# A nanobody against Myxococcus arsenate reductase

A methionine flanked by two glutamates, at the end of a helix, marked the binding site on ArsC, an arsenate reductase from Myxococcus. Nearby helices offered small hydrophobic side chains and further charged ones.

Target sequence: MKTVIFAGEGVAGVAQLAAACFGALADPQKAQAIVAGTKAADNYHPLVAAALREMEVEKTDGKVVVLTPELAKSAAHIVTSVGSSVAKGIQGPQRVEWPPMDSPEDKKSFQEVEPIRDAIAALVSGFVEENGWGRPT

Starting nanobody: QVQLQESGGGLVQPGGSLRLSCAASGFTISKYFMRWYRQAPGEEREFVAFIIGAGGVTNYADSVKGRFTISRDNGKNTLYLQMNSLKPEDTAVYFCVAAGPYEGPSWGQGTQVTVSS

Modelled complex:
Amino acid sequence: MKTVIFAGEGVAGVAQLAAACFGALADPQKAQAIVAGTKAADNYHPLVAAALREMEVEKTDGKVVVLTPELAKSAAHIVTSVGSSVAKGIQGPQRVEWPPMDSPEDKKSFQEVEPIRDAIAALVSGFVEENGWGRPT
Amino acid sequence: QVQLQESGGGLVQPGGSLRLSCAASGFTISKYFMRWYRQAPGEEREFVAFIIGAGGVTNYADSVKGRFTISRDNGKNTLYLQMNSLKPEDTAVYFCVAAGPYEGPSWGQGTQVTVSS
């Protein structure tokens, strides 16, 4: 079983969305996701939670752990946005960089988060397929 | 240009079945986040189901799970919603919705489904 770290700065709302979509799309026997960032969190940002509930994907608690070299050694991949410094100096996992996206935590409404969630779902789907982590048909 | 055209709606008795179709053009549906939404008069639009990725991973709203099936025919570039065991509360306009990684969502015009005793 492979571990993927989705990493983000601050609240890490993009990483929270990505990990939730990953849990919905990937086979849990093949791969799992962890959200890591600069600050720990126990729950989804409220707008992230709303976006996930809208399409009934919210299956996890939205936990964010602090990214450390020790955590990174346990992972096969670390996924960040292009230009992010959150994983600077981290070694071990294969680095995956996605196009930069607006942070959902900076938005005022669920409607502004909806397109961010949709883009992330599409990226996660492609990532899962490229690595052969899809669920059995 | 992304275009979506729904069809297959109509009037049906409770317990009946309908199959909705959504013909897509301007993009490849297997590479997009494809969804069905519905909206009853005076209500907010409601998520029904999605299908995403080449492997066709699906998810359903709890209110339709076990009764509705989302599917697609990639050769015809067409999305489907098979609706079984229909109830009066399923009465709504049903919309096909598509989104890509770098494109905002596109909505079809909708097709009316009426479930009446």

Every structure and binding outcome described here was predicted by computation, and none came from an assay. Residues are numbered sequentially along each chain, without an antibody numbering scheme. Each variant was made from, and compared with, the best design so far, called the parent.

## I52T

The binder's Ile52, in CDR2, packed against Leu25, Ala121 and Ser125 of the target. Engineered into the parent, I52T was predicted to loosen binding. No reliable pose emerged. Threonine is smaller and more polar, and probably covered this largely hydrophobic patch less well. Ile52 was retained.

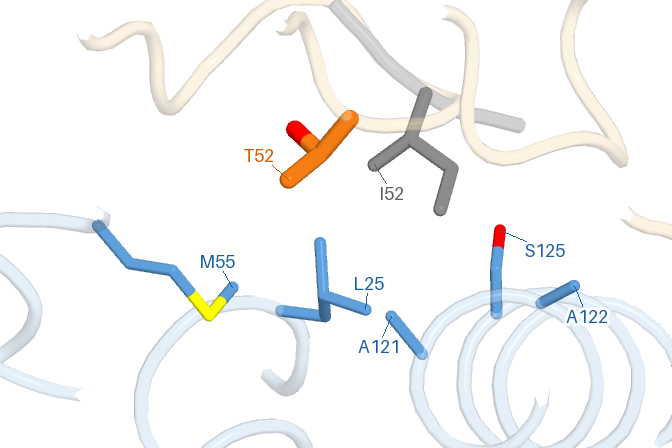
I52T beside target Leu25, Ala121 and Ser125, with the old side chain gray, the new one orange and target residues blue. Here and below, any dashes link polar atoms that lie close in one sampled model; a bond that most other predictions lack is treated as absent in the text.

## G55N

Gly55 in CDR2 hydrogen-bonded through its backbone to the target's Glu129. G55N, when compared with the parent, produced about equivalent predicted binding. Asn55 bonded instead to the backbone of target Arg135, while the binder's Ala54 settled against Glu129. One polar contact had apparently replaced another, and the glycine stayed.

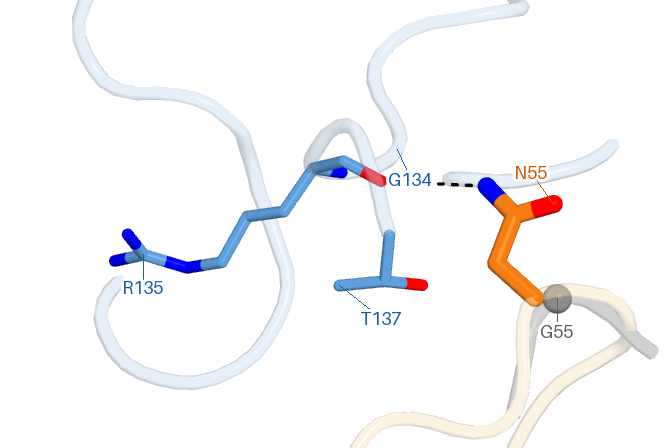
G55N with the target's Gly134, Arg135 and Thr137.

## F33M

Phe33 in CDR1 lay against the target's Met55, Asp118 and Ala121. Relative to the parent, F33M made the modelled interaction stronger. Met33 packed only on Met55, but the binder's Arg35 gained a salt bridge to target Glu114, and its Tyr102 reached target Ala119. Replacing a rigid ring with a flexible chain may have let the surrounding residues seat better. This variant became the parent.

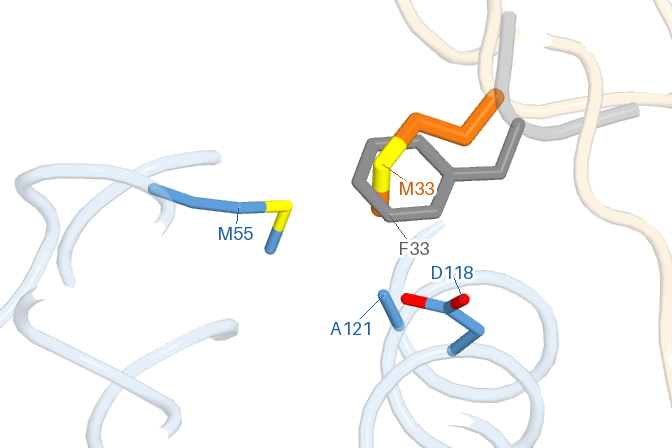
F33M with the target's Met55, Asp118 and Ala121.

## N59R

Asn59 in CDR2 formed a hydrogen bond to the backbone of the target's Met55. When it was changed to arginine, the prediction was sharply reduced binding. The complex could not be modelled with confidence. In this parent, the long side chain may have had no way to fit where the short amide had bonded. The change was dropped.

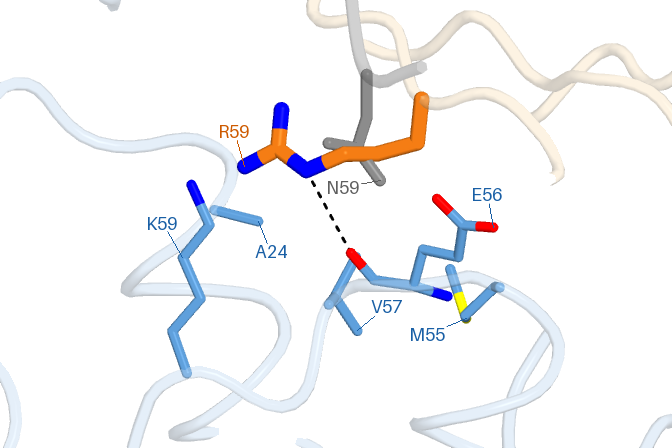
N59R with the target's Ala24, Met55, Glu56, Val57 and Lys59.

## N59Y

The same Asn59, bonded to the target's Met55 backbone, was next replaced by tyrosine. N59Y pushed predicted binding steeply downward and left the pose uncertain. A bulky ring would plausibly struggle to reproduce the amide's close approach to the main chain. Asparagine remained.

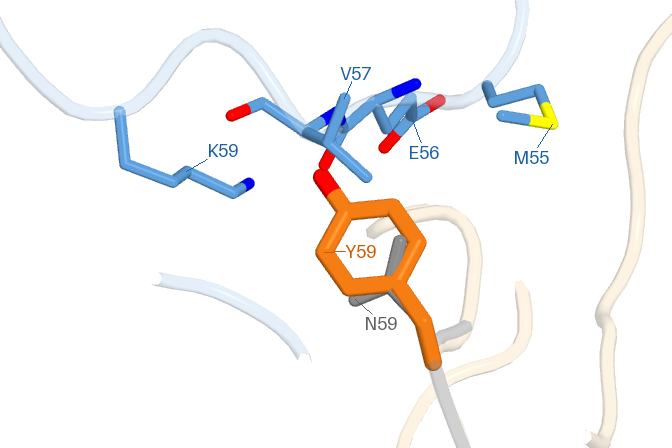
The N59Y variant laid onto the parent's pose, near target Met55, Glu56, Val57 and Lys59.

## P101L

Pro101 in CDR3 only grazed the target's Ala119 in this parent. Next to the parent, the P101L variant was predicted to bind far worse, and it had no dependable pose. So faint a contact did not explain the loss. Proline restricts backbone rotation and may have held the loop in shape. It was kept.

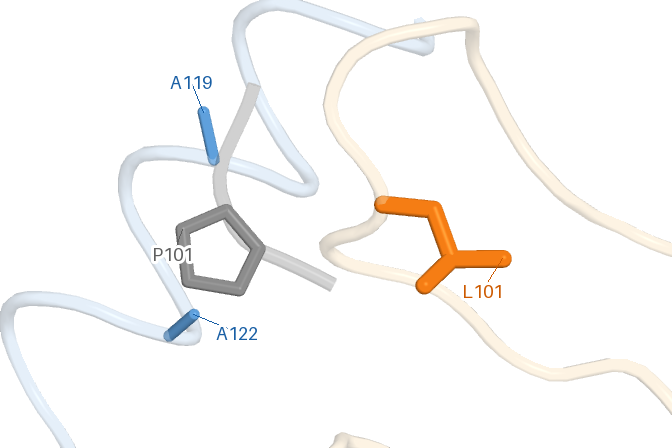
The P101L variant laid onto the parent's pose, near target Ala119 and Ala122.

## R35K

Arg35 in CDR1 formed salt bridges with the target's Glu114 and Asp118, close to the like charge of target Arg117. Introduced into the parent, R35K tightened predicted binding.

Lys35 had the same charged neighbors, but the pose shifted. The binder's Tyr37 left target Glu54 to hydrogen-bond with Glu114, and Met33 lost contact with target Met55. The binder's Asn59 now packed on target Glu56, with which framework Lys65 formed a salt bridge. Lysine's smaller charged group probably allowed this reseating while still serving the acidic pair. The change was carried forward.

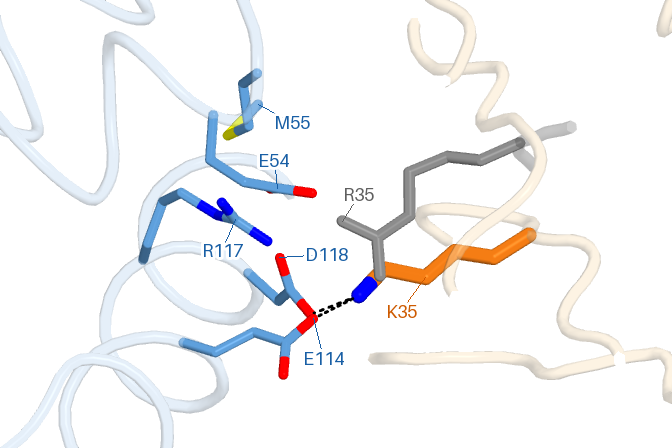
R35K with the target's Glu54, Met55, Glu114, Arg117 and Asp118.

## F50L

Phe50 in CDR2 rested on the target's Met55. Compared with the parent, F50L gave essentially the same computed binding. Leu50 packed on target Glu54, and the binder's Met33 regained contact with Met55, possibly compensating for the missing ring. The parent kept Phe50.

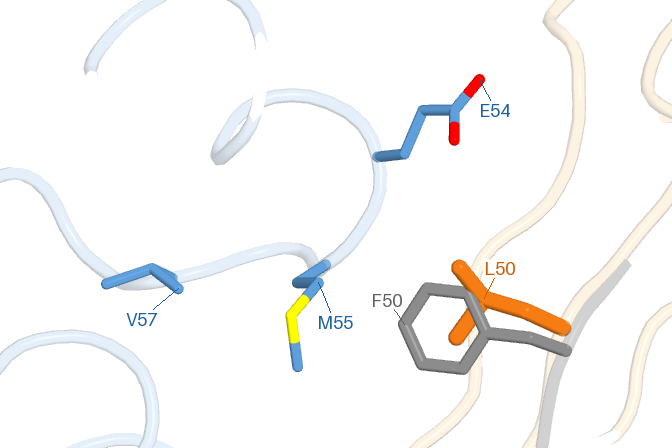
F50L with the target's Glu54, Met55 and Val57.

## G53K

Gly53 in CDR2 made only glancing contact with the target's Leu25 and Ser125. Relative to the parent, G53K made the predicted interaction much weaker, and no credible pose was found. The loop may have run too close to the target to admit a long side chain, or needed a backbone turn that favors glycine. The change was discarded.

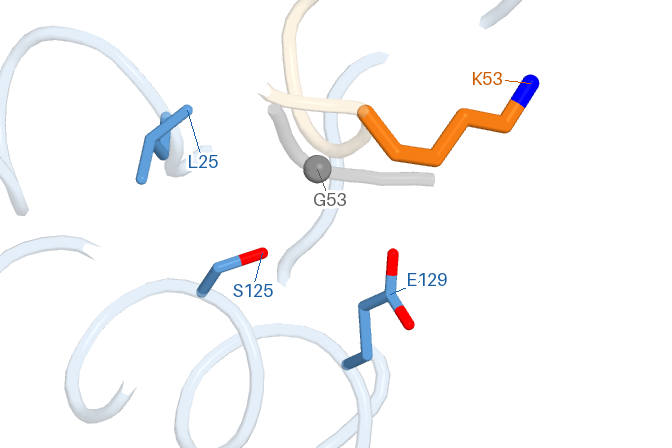
G53K with the target's Leu25, Ser125 and Glu129.

## M33L and K35R

Two CDR1 changes came together. Met33 had packed on the target's Asp118, and Lys35 had paired with Glu114 and Asp118 near Arg117. The prediction for M33L with K35R was greatly reduced binding, without a well-defined pose. Arginine had already proved less favorable than lysine, and branched leucine may have added crowding, but their shares could not be separated. Neither was adopted.

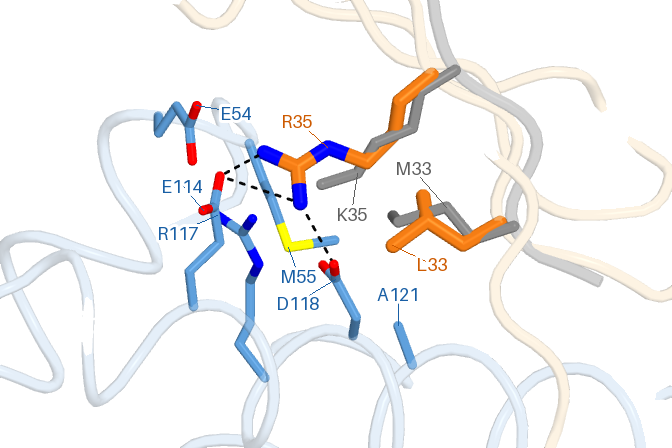
M33L and K35R with the target's Glu54, Met55, Glu114, Arg117, Asp118 and Ala121.

## P101W

In the current parent, the binder's Pro101 packed on target Ala122 and Leu123. P101W drove predicted binding far down. The nanobody took a different pose, with Trp101 against target Ala24, Leu25, Met55 and Val57. The large ring had found a hydrophobic surface, but apparently at the expense of the original arrangement. As with leucine, losing proline's compact, rigid shape was a plausible cause, and Pro101 stayed.

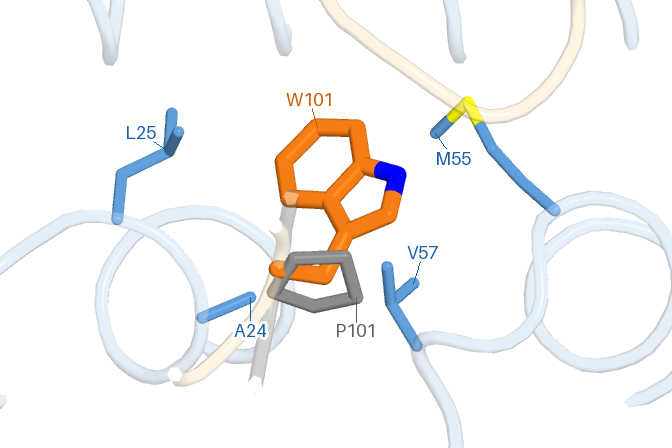
P101W near target Ala24, Leu25, Met55 and Val57, with the parent laid onto the new pose.

## K35H and A99R

The binder's Lys35 bridged to target Glu114 and Asp118, while its Ala99, in CDR3, brushed Asp118 and Ala122. Next to the parent, the variant carrying K35H and A99R was expected to bind far worse.

In its altered pose, His35 scarcely reached target Ser125, and Arg99 formed a salt bridge with target Glu129. Histidine is short and mostly uncharged at neutral pH, so it probably could not replace lysine, although the bulk of Arg99 could also have displaced the binder. Both changes were set aside.

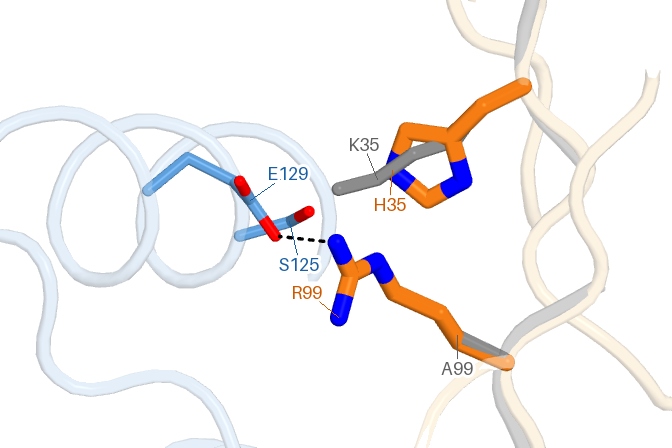
K35H and A99R near target Ser125 and Glu129, with the parent laid onto the new pose.

## F50H

The binder's Phe50, packed on target Met55, was changed to histidine. Engineered into the parent, F50H roughly preserved predicted binding. His50 lay against both Glu54 and Met55 of the target. Together with the leucine result, this suggested that the position accepted moderate bulk of varied chemistry. The parent was unchanged.

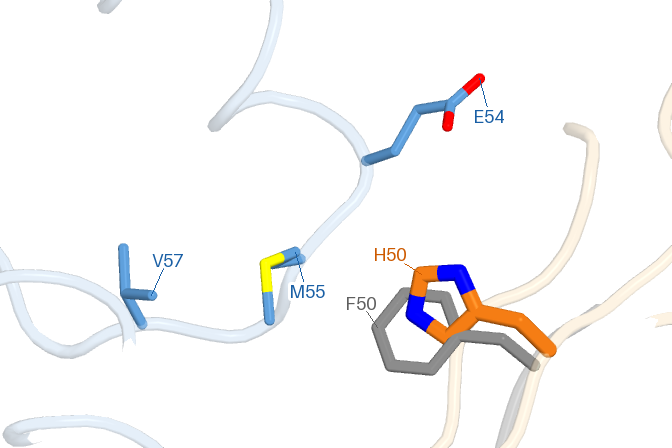
F50H with the target's Glu54, Met55 and Val57.

## K35W

Tryptophan replaced the binder's Lys35, the partner of target Glu114 and Asp118. K35W, when compared with the parent, produced much looser predicted binding. No pose could be assigned with confidence. The change removed the positive charge and put a large ring into a charged cluster, and either could have been costly. Lys35 was retained.

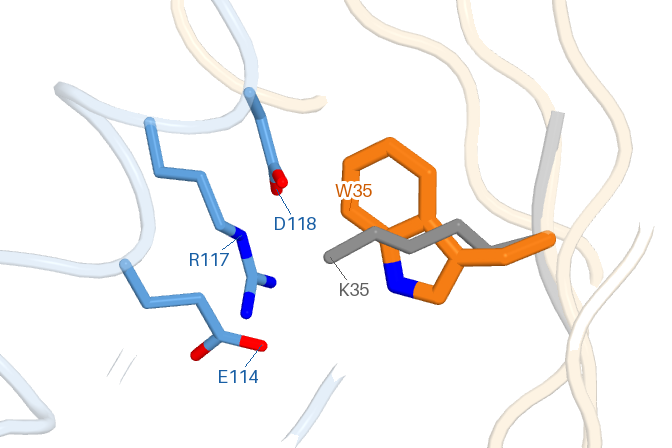
The K35W variant laid onto the parent's pose, near target Glu114, Arg117 and Asp118.

## A54P and V57F

In CDR2, Ala54 packed on the target's Glu129 and Val57 on its Leu25. Relative to the parent, A54P and V57F together made the computed interaction stronger.

Pro54 spread across target Val128, Glu129 and Gly134, and Phe57 covered Ala24 as well as Leu25. The binder's Gly53 also gained a backbone hydrogen bond to target Ser125. Proline may have steadied the loop while the ring buried more hydrophobic surface, but neither change was tested alone. Both entered the parent.

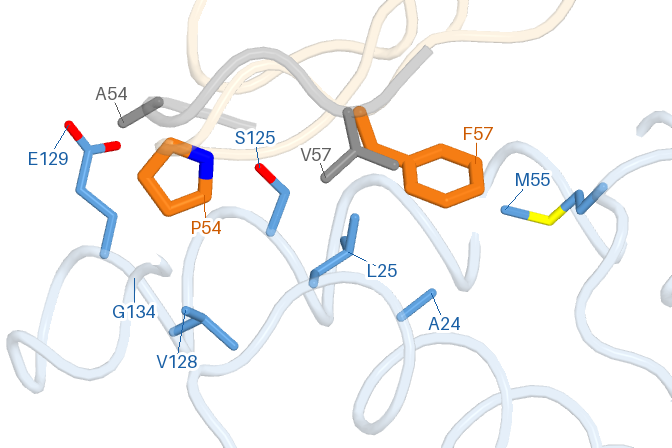
A54P and V57F with the target's Ala24, Leu25, Met55, Ser125, Val128, Glu129 and Gly134.

## N59R in the new parent

The binder's Asn59 now hydrogen-bonded to the backbone of target Glu54 and packed on Glu56. This time, N59R had little effect on predicted binding.

Arg59 bonded to the target's Met55 backbone, packed on Met55 and Glu56, and formed a salt bridge with Glu56. The binder's Ala99 also met target Asp118. The intervening changes had perhaps made room for a residue that was earlier very costly, though the added contacts brought no clear gain. Asn59 stayed.

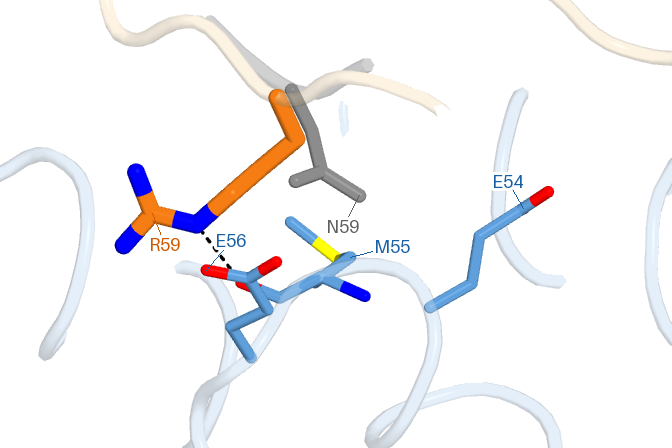
N59R with the target's Glu54, Met55 and Glu56.

## Y102I

Tyr102 in CDR3 packed on the target's Pro99 and Leu123. Y102I moved predicted binding in neither direction. Ile102 kept only a marginal contact with Pro99, which suggested that the ring's packing contributed little. The change was not taken up.

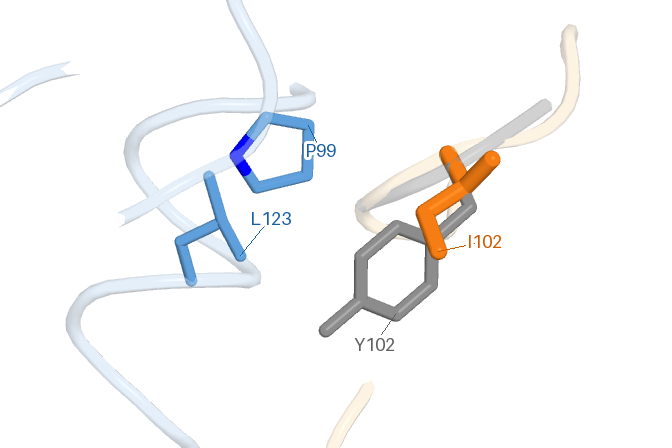
Y102I with the target's Pro99 and Leu123.

## Y102W

The same Tyr102, lying on target Pro99 and Leu123, was enlarged to tryptophan. Next to the parent, the Y102W variant was predicted to bind about equally well. Trp102 packed on Pro99 alone. With both smaller and larger side chains tolerated, the position appeared peripheral, and tyrosine remained.

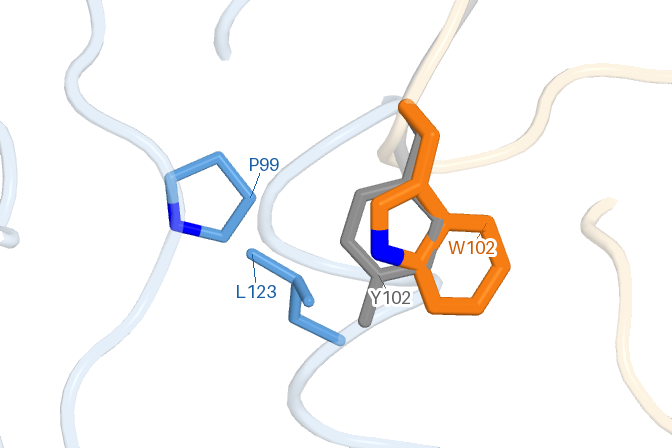
Y102W with the target's Pro99 and Leu123.

## The resulting design

The best design carried F33M, R35K, A54P and V57F. It was predicted to bind far better than the starting nanobody, through a confidently modelled interface.

Final sequence: QVQLQESGGGLVQPGGSLRLSCAASGFTISKYMMKWYRQAPGEEREFVAFIIGPGGFTNYADSVKGRFTISRDNGKNTLYLQMNSLKPEDTAVYFCVAAGPYEGPSWGQGTQVTVSS

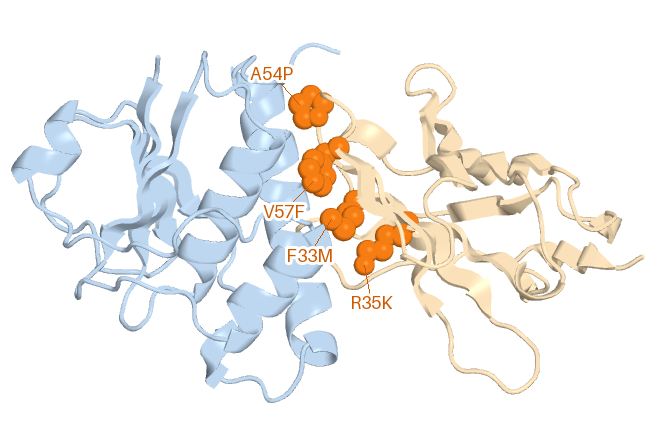
The whole final complex, with the target pale blue, the binder pale orange and the side chains that differ from the start as orange spheres.

## What this target asked of a binder

At the target's Glu114 and Asp118, the predictions favored a slender positive side chain: lysine at binder position 35, beside a flexible methionine at 33. Framework residues completed the polar contacts, with Tyr37 bonded to target Glu114 and Lys65 paired with target Glu56.

Across the target's Ala24, Leu25, Ala121, Ser125 and Val128, they favored a close-fitting, hydrophobic CDR2, with isoleucine at 52, glycine at 53, and proline at 54 together with phenylalanine at 57. In CDR3, they favored proline at 101 against target Ala122 and Leu123. Binder positions 50, 55 and 102 tolerated the replacements tried, without benefit. Asparagine was the dependable choice at 59, where the cost of arginine depended on the parent.

The predictions argued against threonine at 52, lysine at 53, tyrosine at 59, tryptophan at 35, and leucine or tryptophan at 101, as well as the pairs M33L with K35R and K35H with A99R. Throughout, extra contacts were an unreliable guide to predicted binding, and the fit of the whole interface seemed to matter more.